Client: A proline, the second of a back-to-back pair, starts a helix in my target, an archaeal DUF59 domain-containing protein. I have a 63-residue minibinder for that site.

Target: MSTEQVDVREVQRQVSKVVDPEIGMPIVEMNLIDKLDIKGGEVDVEYHATTQYCPPVFALKISQDIRDGLMQVKGVNSVKVVVTGHYFADAINRQVNKPSTDQGAPPAEAPKQ

Starting binder: GSSDEELLIIYEYFLKQLIFMLNNFKNKISPEQLESFFELNREIFPDFGEEPVEVLERFFRRR

This is the structural model for those sequences.
């Protein structure tokens, strides 16, 4: 159980590492981030696509990179990432924000195994 | 029909963009991300009866 507060500077640092795979520029330098809210251990990010026609897999990669980077930040328990302004935004957002559908293994076995 | 042909053209375009990303960023794409890209393609184009790579291979072998 984490009682640590989320470090806003670390959140911003992780987001700053995310690049647009088509252009190769950090998305923060492209002014794409519209919302970055931190509520306890929950982080909500919204960004807009440069065009509604950009390749869906590029937008998915951006969204996944944001989620994965923010999940590394101490105290973050969940991340929601929403892209707007994309023709396939709903599908992209469902893919990145869906709960794990894998049948996860039980908790780690006893150490003596 | 013509609507089927239009959908296939759009599908081919999206597959070409996936290949472009794999060729230019393959060392920055995790296996989990790659699986998600194929899942996204299946959600957008849910039933052509084929896997995306098989559709693309057929188009590259077109006469």

Consultant: That is target P56, in a greasy patch with V57, F58 and L60, bordered by polar side chains. Every structure and outcome here is computed, not measured, and real binding may differ. Mutations are always in the binder, the residues they touch are the target's, and the parent is the best design so far.

Client: Binder L18 grazes target V57, and L40 rests on P56, L60, A91 and I92. Is L18F/L40M harmful or helpful?

Consultant: Harmful, by prediction. The candidate has no reliable placement, so I cannot tell which mutation is responsible.

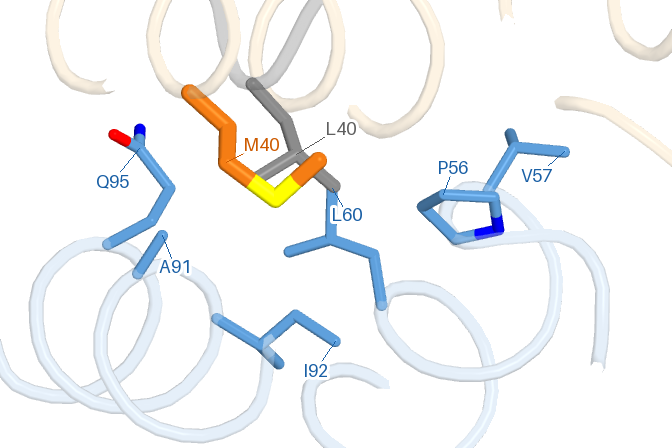
L40M near target P56, L60 and I92, with the old side chain gray, the new one orange and target residues blue. These views use one predicted model apiece and draw its polar contacts as dashes; the description keeps to bonds found in a majority of the models.

Client: M21 touches target P21, V57, F58 and K61. Rank M21Q/L40K against the parent.

Consultant: The parent is predicted to bind more strongly. The candidate's position is uncertain, plausibly because polar groups replace two greasy contacts.

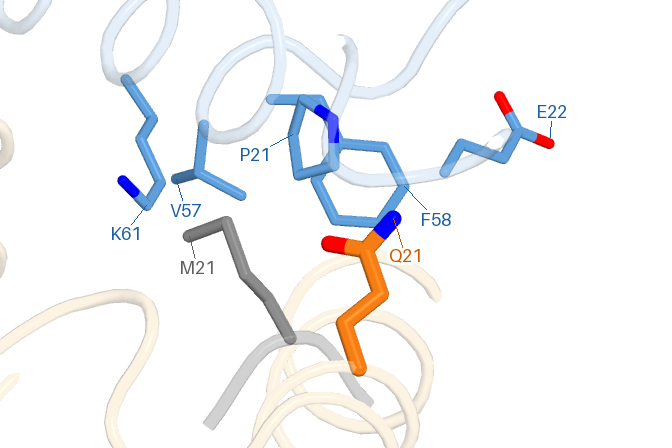
M21Q overlaid on the parent's pose, near target P21, V57 and F58.

Client: S36 hydrogen-bonds to target Q64 and touches Q95; N41 has no steady partner. How does S36Y/N41P alter the interaction?

Consultant: The predicted interaction is diminished, with no dependable pose. Tyrosine may crowd the interface, or proline may disrupt the binder's second helix.

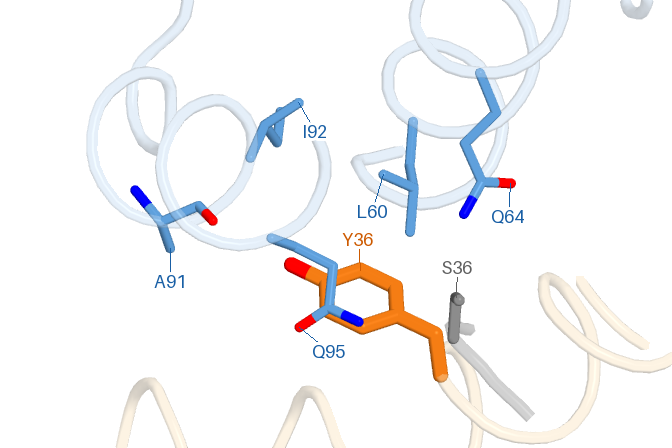
S36Y overlaid on the parent's pose, near target Q64 and Q95.

Client: Q33 touches target Q64 and hydrogen-bonds to D65; E43 touches A91 and forms a salt bridge with R94. Which way would Q33N/E43F move binding?

Consultant: Predicted binding stays put. N33 hydrogen-bonds to target Q64, R67 and D68, perhaps offsetting the lost salt bridge and hydrogen bonds from binder K28 and S36. F43 only skims Q95.

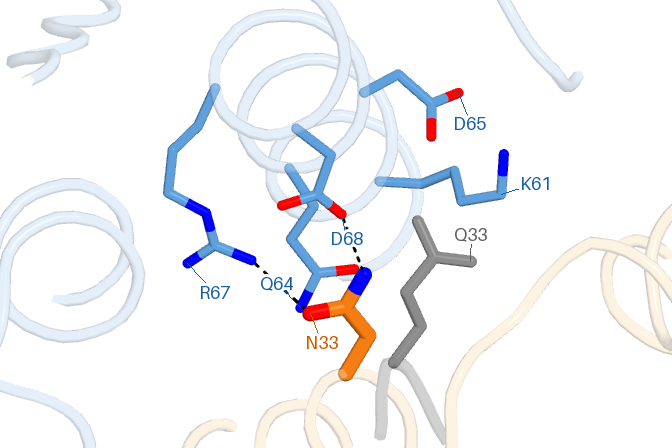
Q33N near target Q64, D65, R67 and D68.

Client: F14 sits against target P56, and M21 against the patch around F58. Does F14H/M21L hurt or help?

Consultant: Neither; the prediction is roughly neutral. H14 keeps P56, and L21 keeps P21, V57 and F58, suggesting that another ring and another greasy chain can substitute.

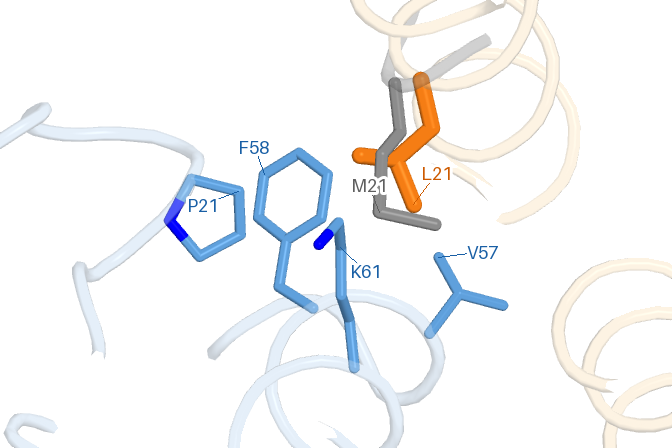
M21L near target P21, V57, F58 and K61.

Client: L18 brushes target V57, and I29 leans on K61. Which binds more strongly, L18M/I29L or the parent?

Consultant: They look equivalent in the prediction. M18 meets V57 more fully and L29 keeps K61, though binder K28 loses its backbone hydrogen bond. These conservative swaps probably change little overall.

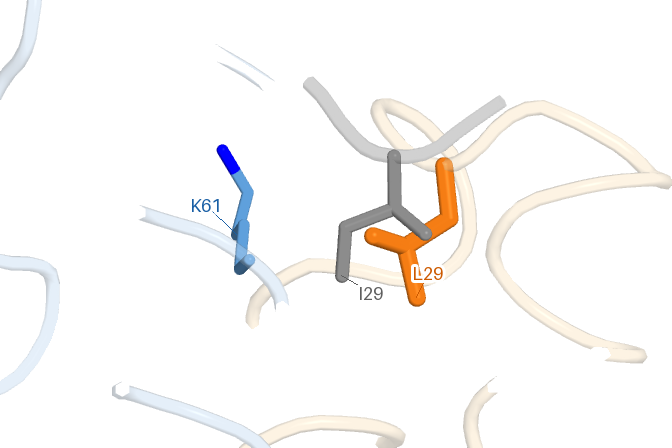
I29L beside target K61.

Client: F37 covers target V57, L60 and K61, while E43 pairs with R94. What does F37R/E43L do to the interaction?

Consultant: It is expected to weaken, and no clear pose emerges. Arginine would bring positive charge to greasy surface beside K61, though the lost salt bridge could also matter.

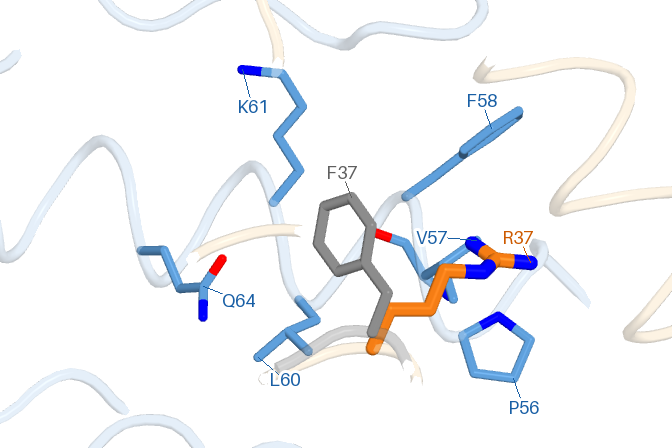
F37R overlaid on the parent's pose, near target V57, L60 and K61.

Client: F14 touches target P56, and Q17 touches P55. Does F14Y/Q17H move binding up or down?

Consultant: Neither, as modelled. Y14 shifts to V57, while H17 keeps P55 and adds F58, so the rings seem to cover the patch comparably.

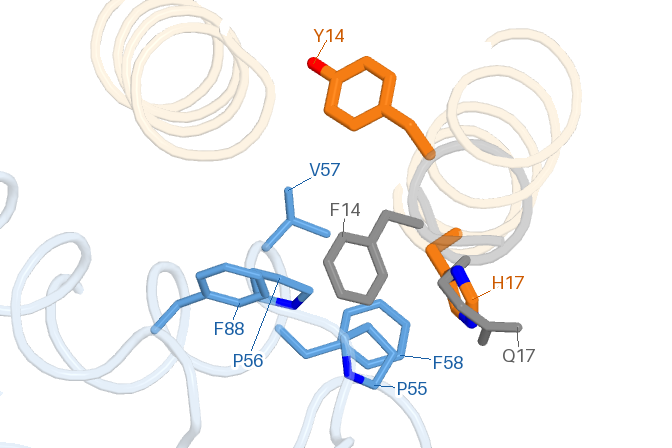
F14Y/Q17H near target P55, P56, V57 and F58.

Client: M21 lies by target F58, and L40 between P56, L60, A91 and I92. Is M21L/L40F harmful or helpful?

Consultant: Helpful, by prediction, and it becomes the parent. F40 keeps those partners and adds V57, which L21 gives up. Binder Y13 reaches P56, and Q17 hydrogen-bonds to V57's backbone. The larger ring may fill the hollow better, since M21L appeared in a neutral pair, but neither mutation is isolated.

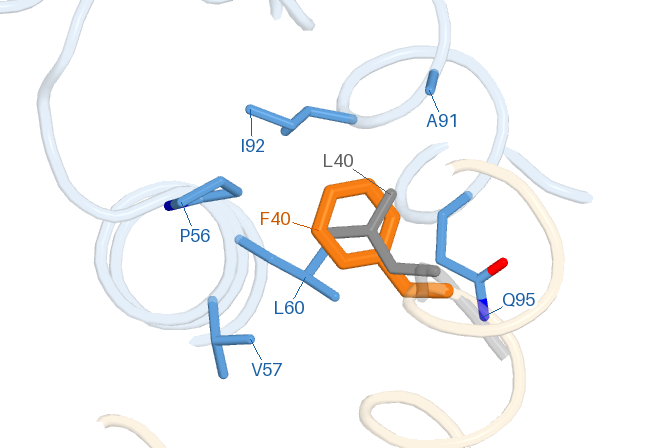
L40F near target P56, L60, A91 and I92.

Client: Y13 now touches target P56, and F37 covers V57, L60 and K61. Rank Y13F/F37Y against this parent.

Consultant: The parent's predicted binding is far stronger, and the candidate has no trustworthy placement. Burying a hydroxyl at 37 could be costly, though removing Y13's may contribute.

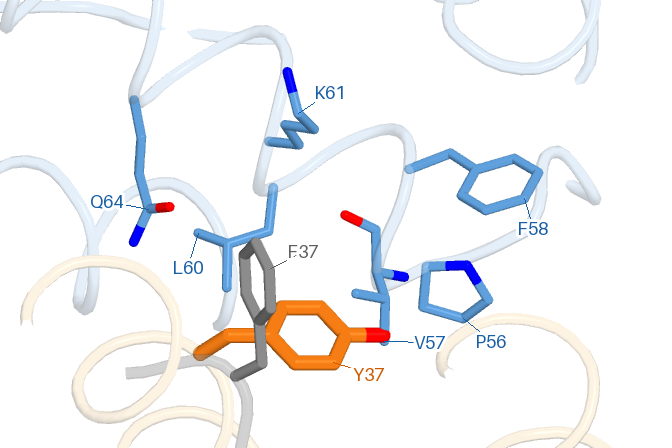
F37Y overlaid on the parent's pose, near target V57, L60 and K61.

Client: How does F37L/E43L alter the interaction, replacing that same ring and the partner of target R94?

Consultant: The modelled interaction is greatly diminished, without a settled pose. Leucine may underfill F37's space. Losing E43 was tolerated in an earlier pair, so I suspect position 37 more.

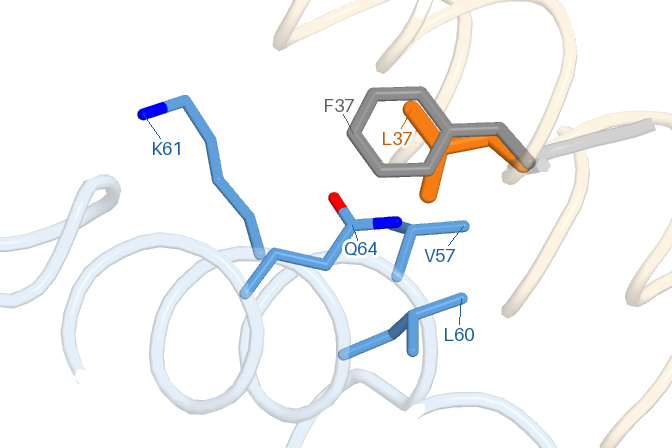
F37L near target V57, L60, K61 and Q64.

Client: Q17 touches target P55, V57 and F58, hydrogen-bonding to V57's backbone; F20 touches P21, E22 and F58. Where would Q17N/F20W take binding?

Consultant: Downward, by prediction, leaving the pose uncertain. Asparagine may be too short for that hydrogen bond, or tryptophan too bulky.

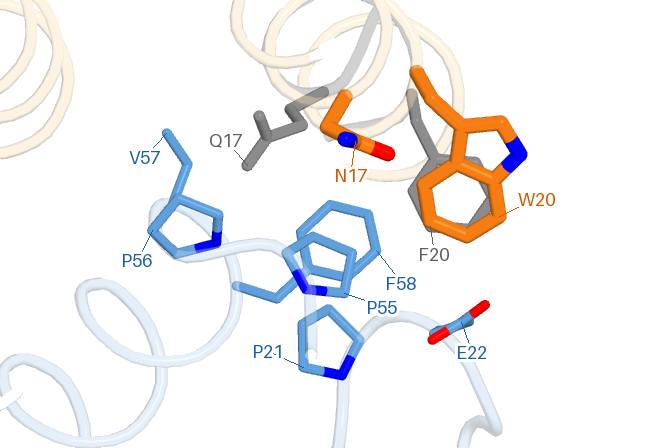
Q17N/F20W near target P21, P55, V57 and F58.

Client: Q17 makes that backbone bond, and L21 touches target P21, F58 and K61. Does Q17L/L21S hurt or help?

Consultant: It is predicted to hurt badly, with no reliable arrangement. Leucine's side chain cannot hydrogen-bond and serine offers little greasy surface; either could explain it.

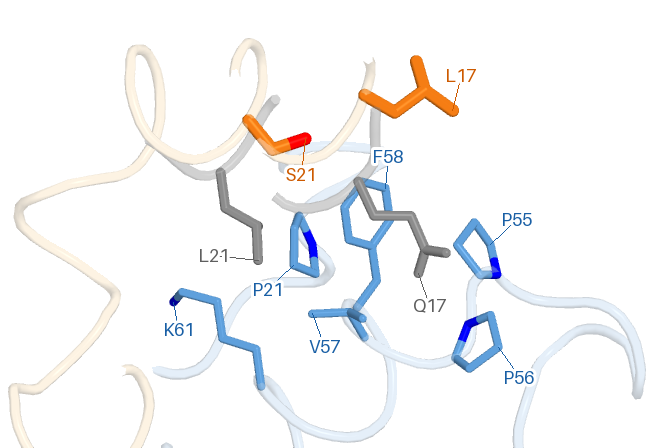
Q17L/L21S overlaid on the parent's pose, near target P21, V57 and F58.

Client: F25 touches target V19, P21 and K61, while N41 lacks a steady contact. Which binds more strongly, F25Y/N41F or the parent?

Consultant: The candidate appears far stronger in the prediction and becomes the parent. Y25 rests on P21 and hydrogen-bonds to its backbone, F41 reaches V57, and binder F14 gains P56 and F88. A polar anchor on the loop and more cover for the greasy patch may both contribute.

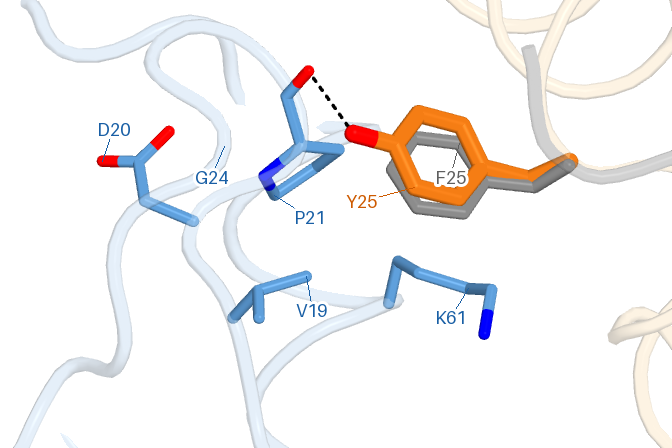
F25Y near target V19, D20, P21 and G24.

Client: I10 has no steady contact, and S36 hydrogen-bonds to target Q64 and Q95. How does I10M/S36G change the interaction?

Consultant: The predicted interaction is enhanced, making this the parent. M10 still has no steady partner, G36 only grazes L60, Q64 and Q95, and binder Q33 gains a backbone hydrogen bond with Q64. The contacts do not readily explain the gain.

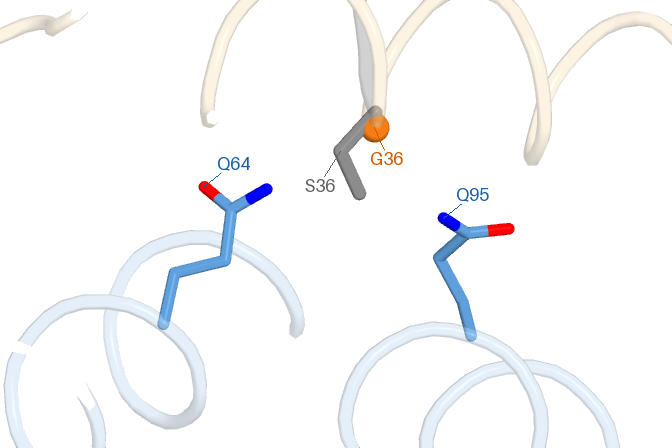
S36G near target Q64 and Q95.

Client: F14 now covers target P56, V57 and F88, and Q17 still bonds to V57's backbone. Which way does F14S/Q17H move binding?

Consultant: Sharply downward, as computed, with no dependable pose. H17 was tolerated alongside Y14 in an earlier parent, so losing the ring at 14 seems the likelier cause.

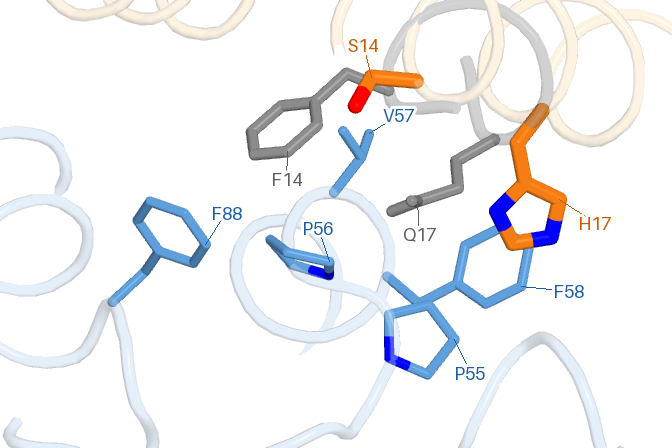
F14S/Q17H overlaid on the parent's pose, near target P56, V57 and F88.

Client: F14 has those same partners, and P52, in the binder's third helix, has no steady one. Is F14S/P52I harmful or helpful?

Consultant: Very harmful, by prediction. S14 only skims P56 and V57 and loses F88, while I52 stays clear of the target. That again points to the missing ring, although P52I could affect the fold.

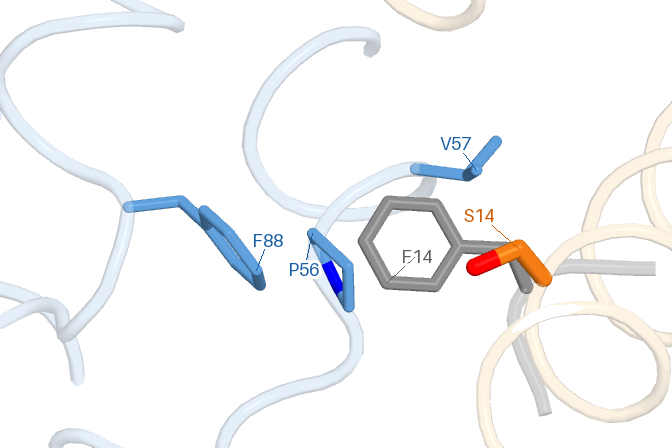
F14S near target P56, V57 and F88.

Client: F20 rests on target F58, and F37 on V57, L60, K61 and Q64. Rank F20W/F37I against the parent.

Consultant: The parent is expected to bind more strongly. W20 adds P21, but I37 keeps only V57 and L60, perhaps lacking the ring's reach. Either mutation could be responsible.

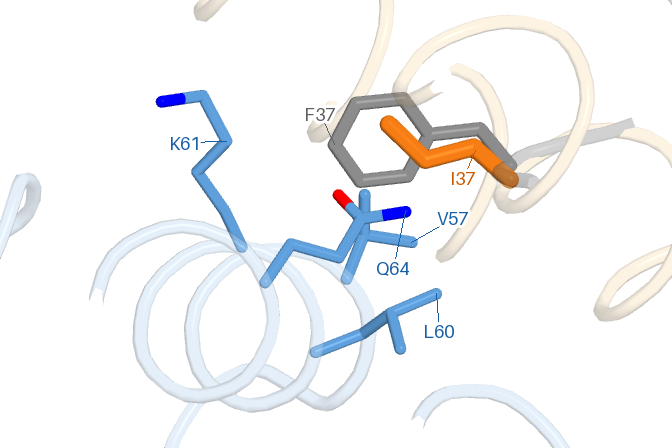
F37I near target V57, L60, K61 and Q64.

Client: F20 has that F58 contact, and loop residue K26 has no steady partner. How does F20W/K26A alter the interaction?

Consultant: It is diminished in the prediction. W20 touches P21 and F58, and A26 makes no steady contact. Every candidate with W20 ranks lower, hinting at a poorer fit, though the contacts do not show why.

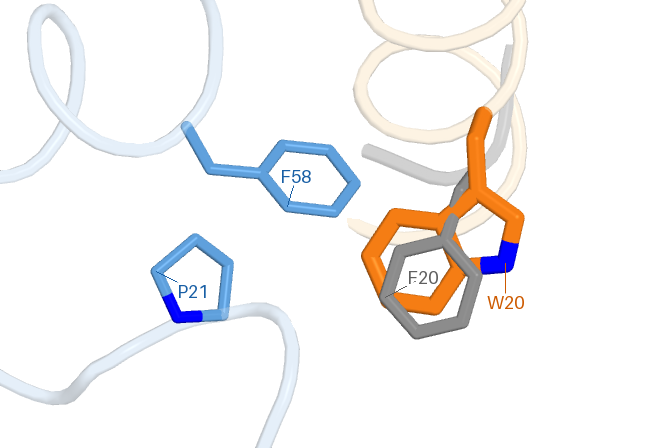
F20W near target P21 and F58.

Client: Which design is best overall?

Consultant: The one carrying I10M/M21L/F25Y/S36G/L40F/N41F. It is predicted to bind far better than the start, with a confidently modelled interface.

Final binder: GSSDEELLIMYEYFLKQLIFLLNNYKNKISPEQLEGFFEFFREIFPDFGEEPVEVLERFFRRR

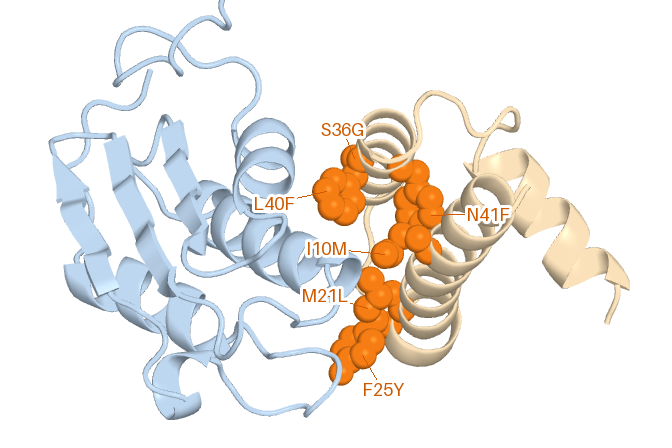
The final complex, with the target pale blue, the binder pale orange and mutated side chains as orange spheres.

Client: What does this target want from a binder?

Consultant: The predictions favor a greasy, largely aromatic center: a ring at binder 14 over target P56 and F88, F37 across V57, L60 and K61, F40 between P56, L60, A91 and I92, and F41 on V57. Binder F20 and leucine or methionine at 21 cover target F58.

Around that center, they favor Q17 and Y25 hydrogen-bonding to the target's backbone at V57 and P21, and a small residue at 36. Binder Q33, E39 and E43 supply polar partners for target D65, K98 and R94, though 33 and 43 appear adaptable.

They disfavor serine at 14, tryptophan at 20, polar residues at 21, lysine at 40 and every replacement tried for F37. Mutations always come in pairs here, so each single-position preference remains an inference.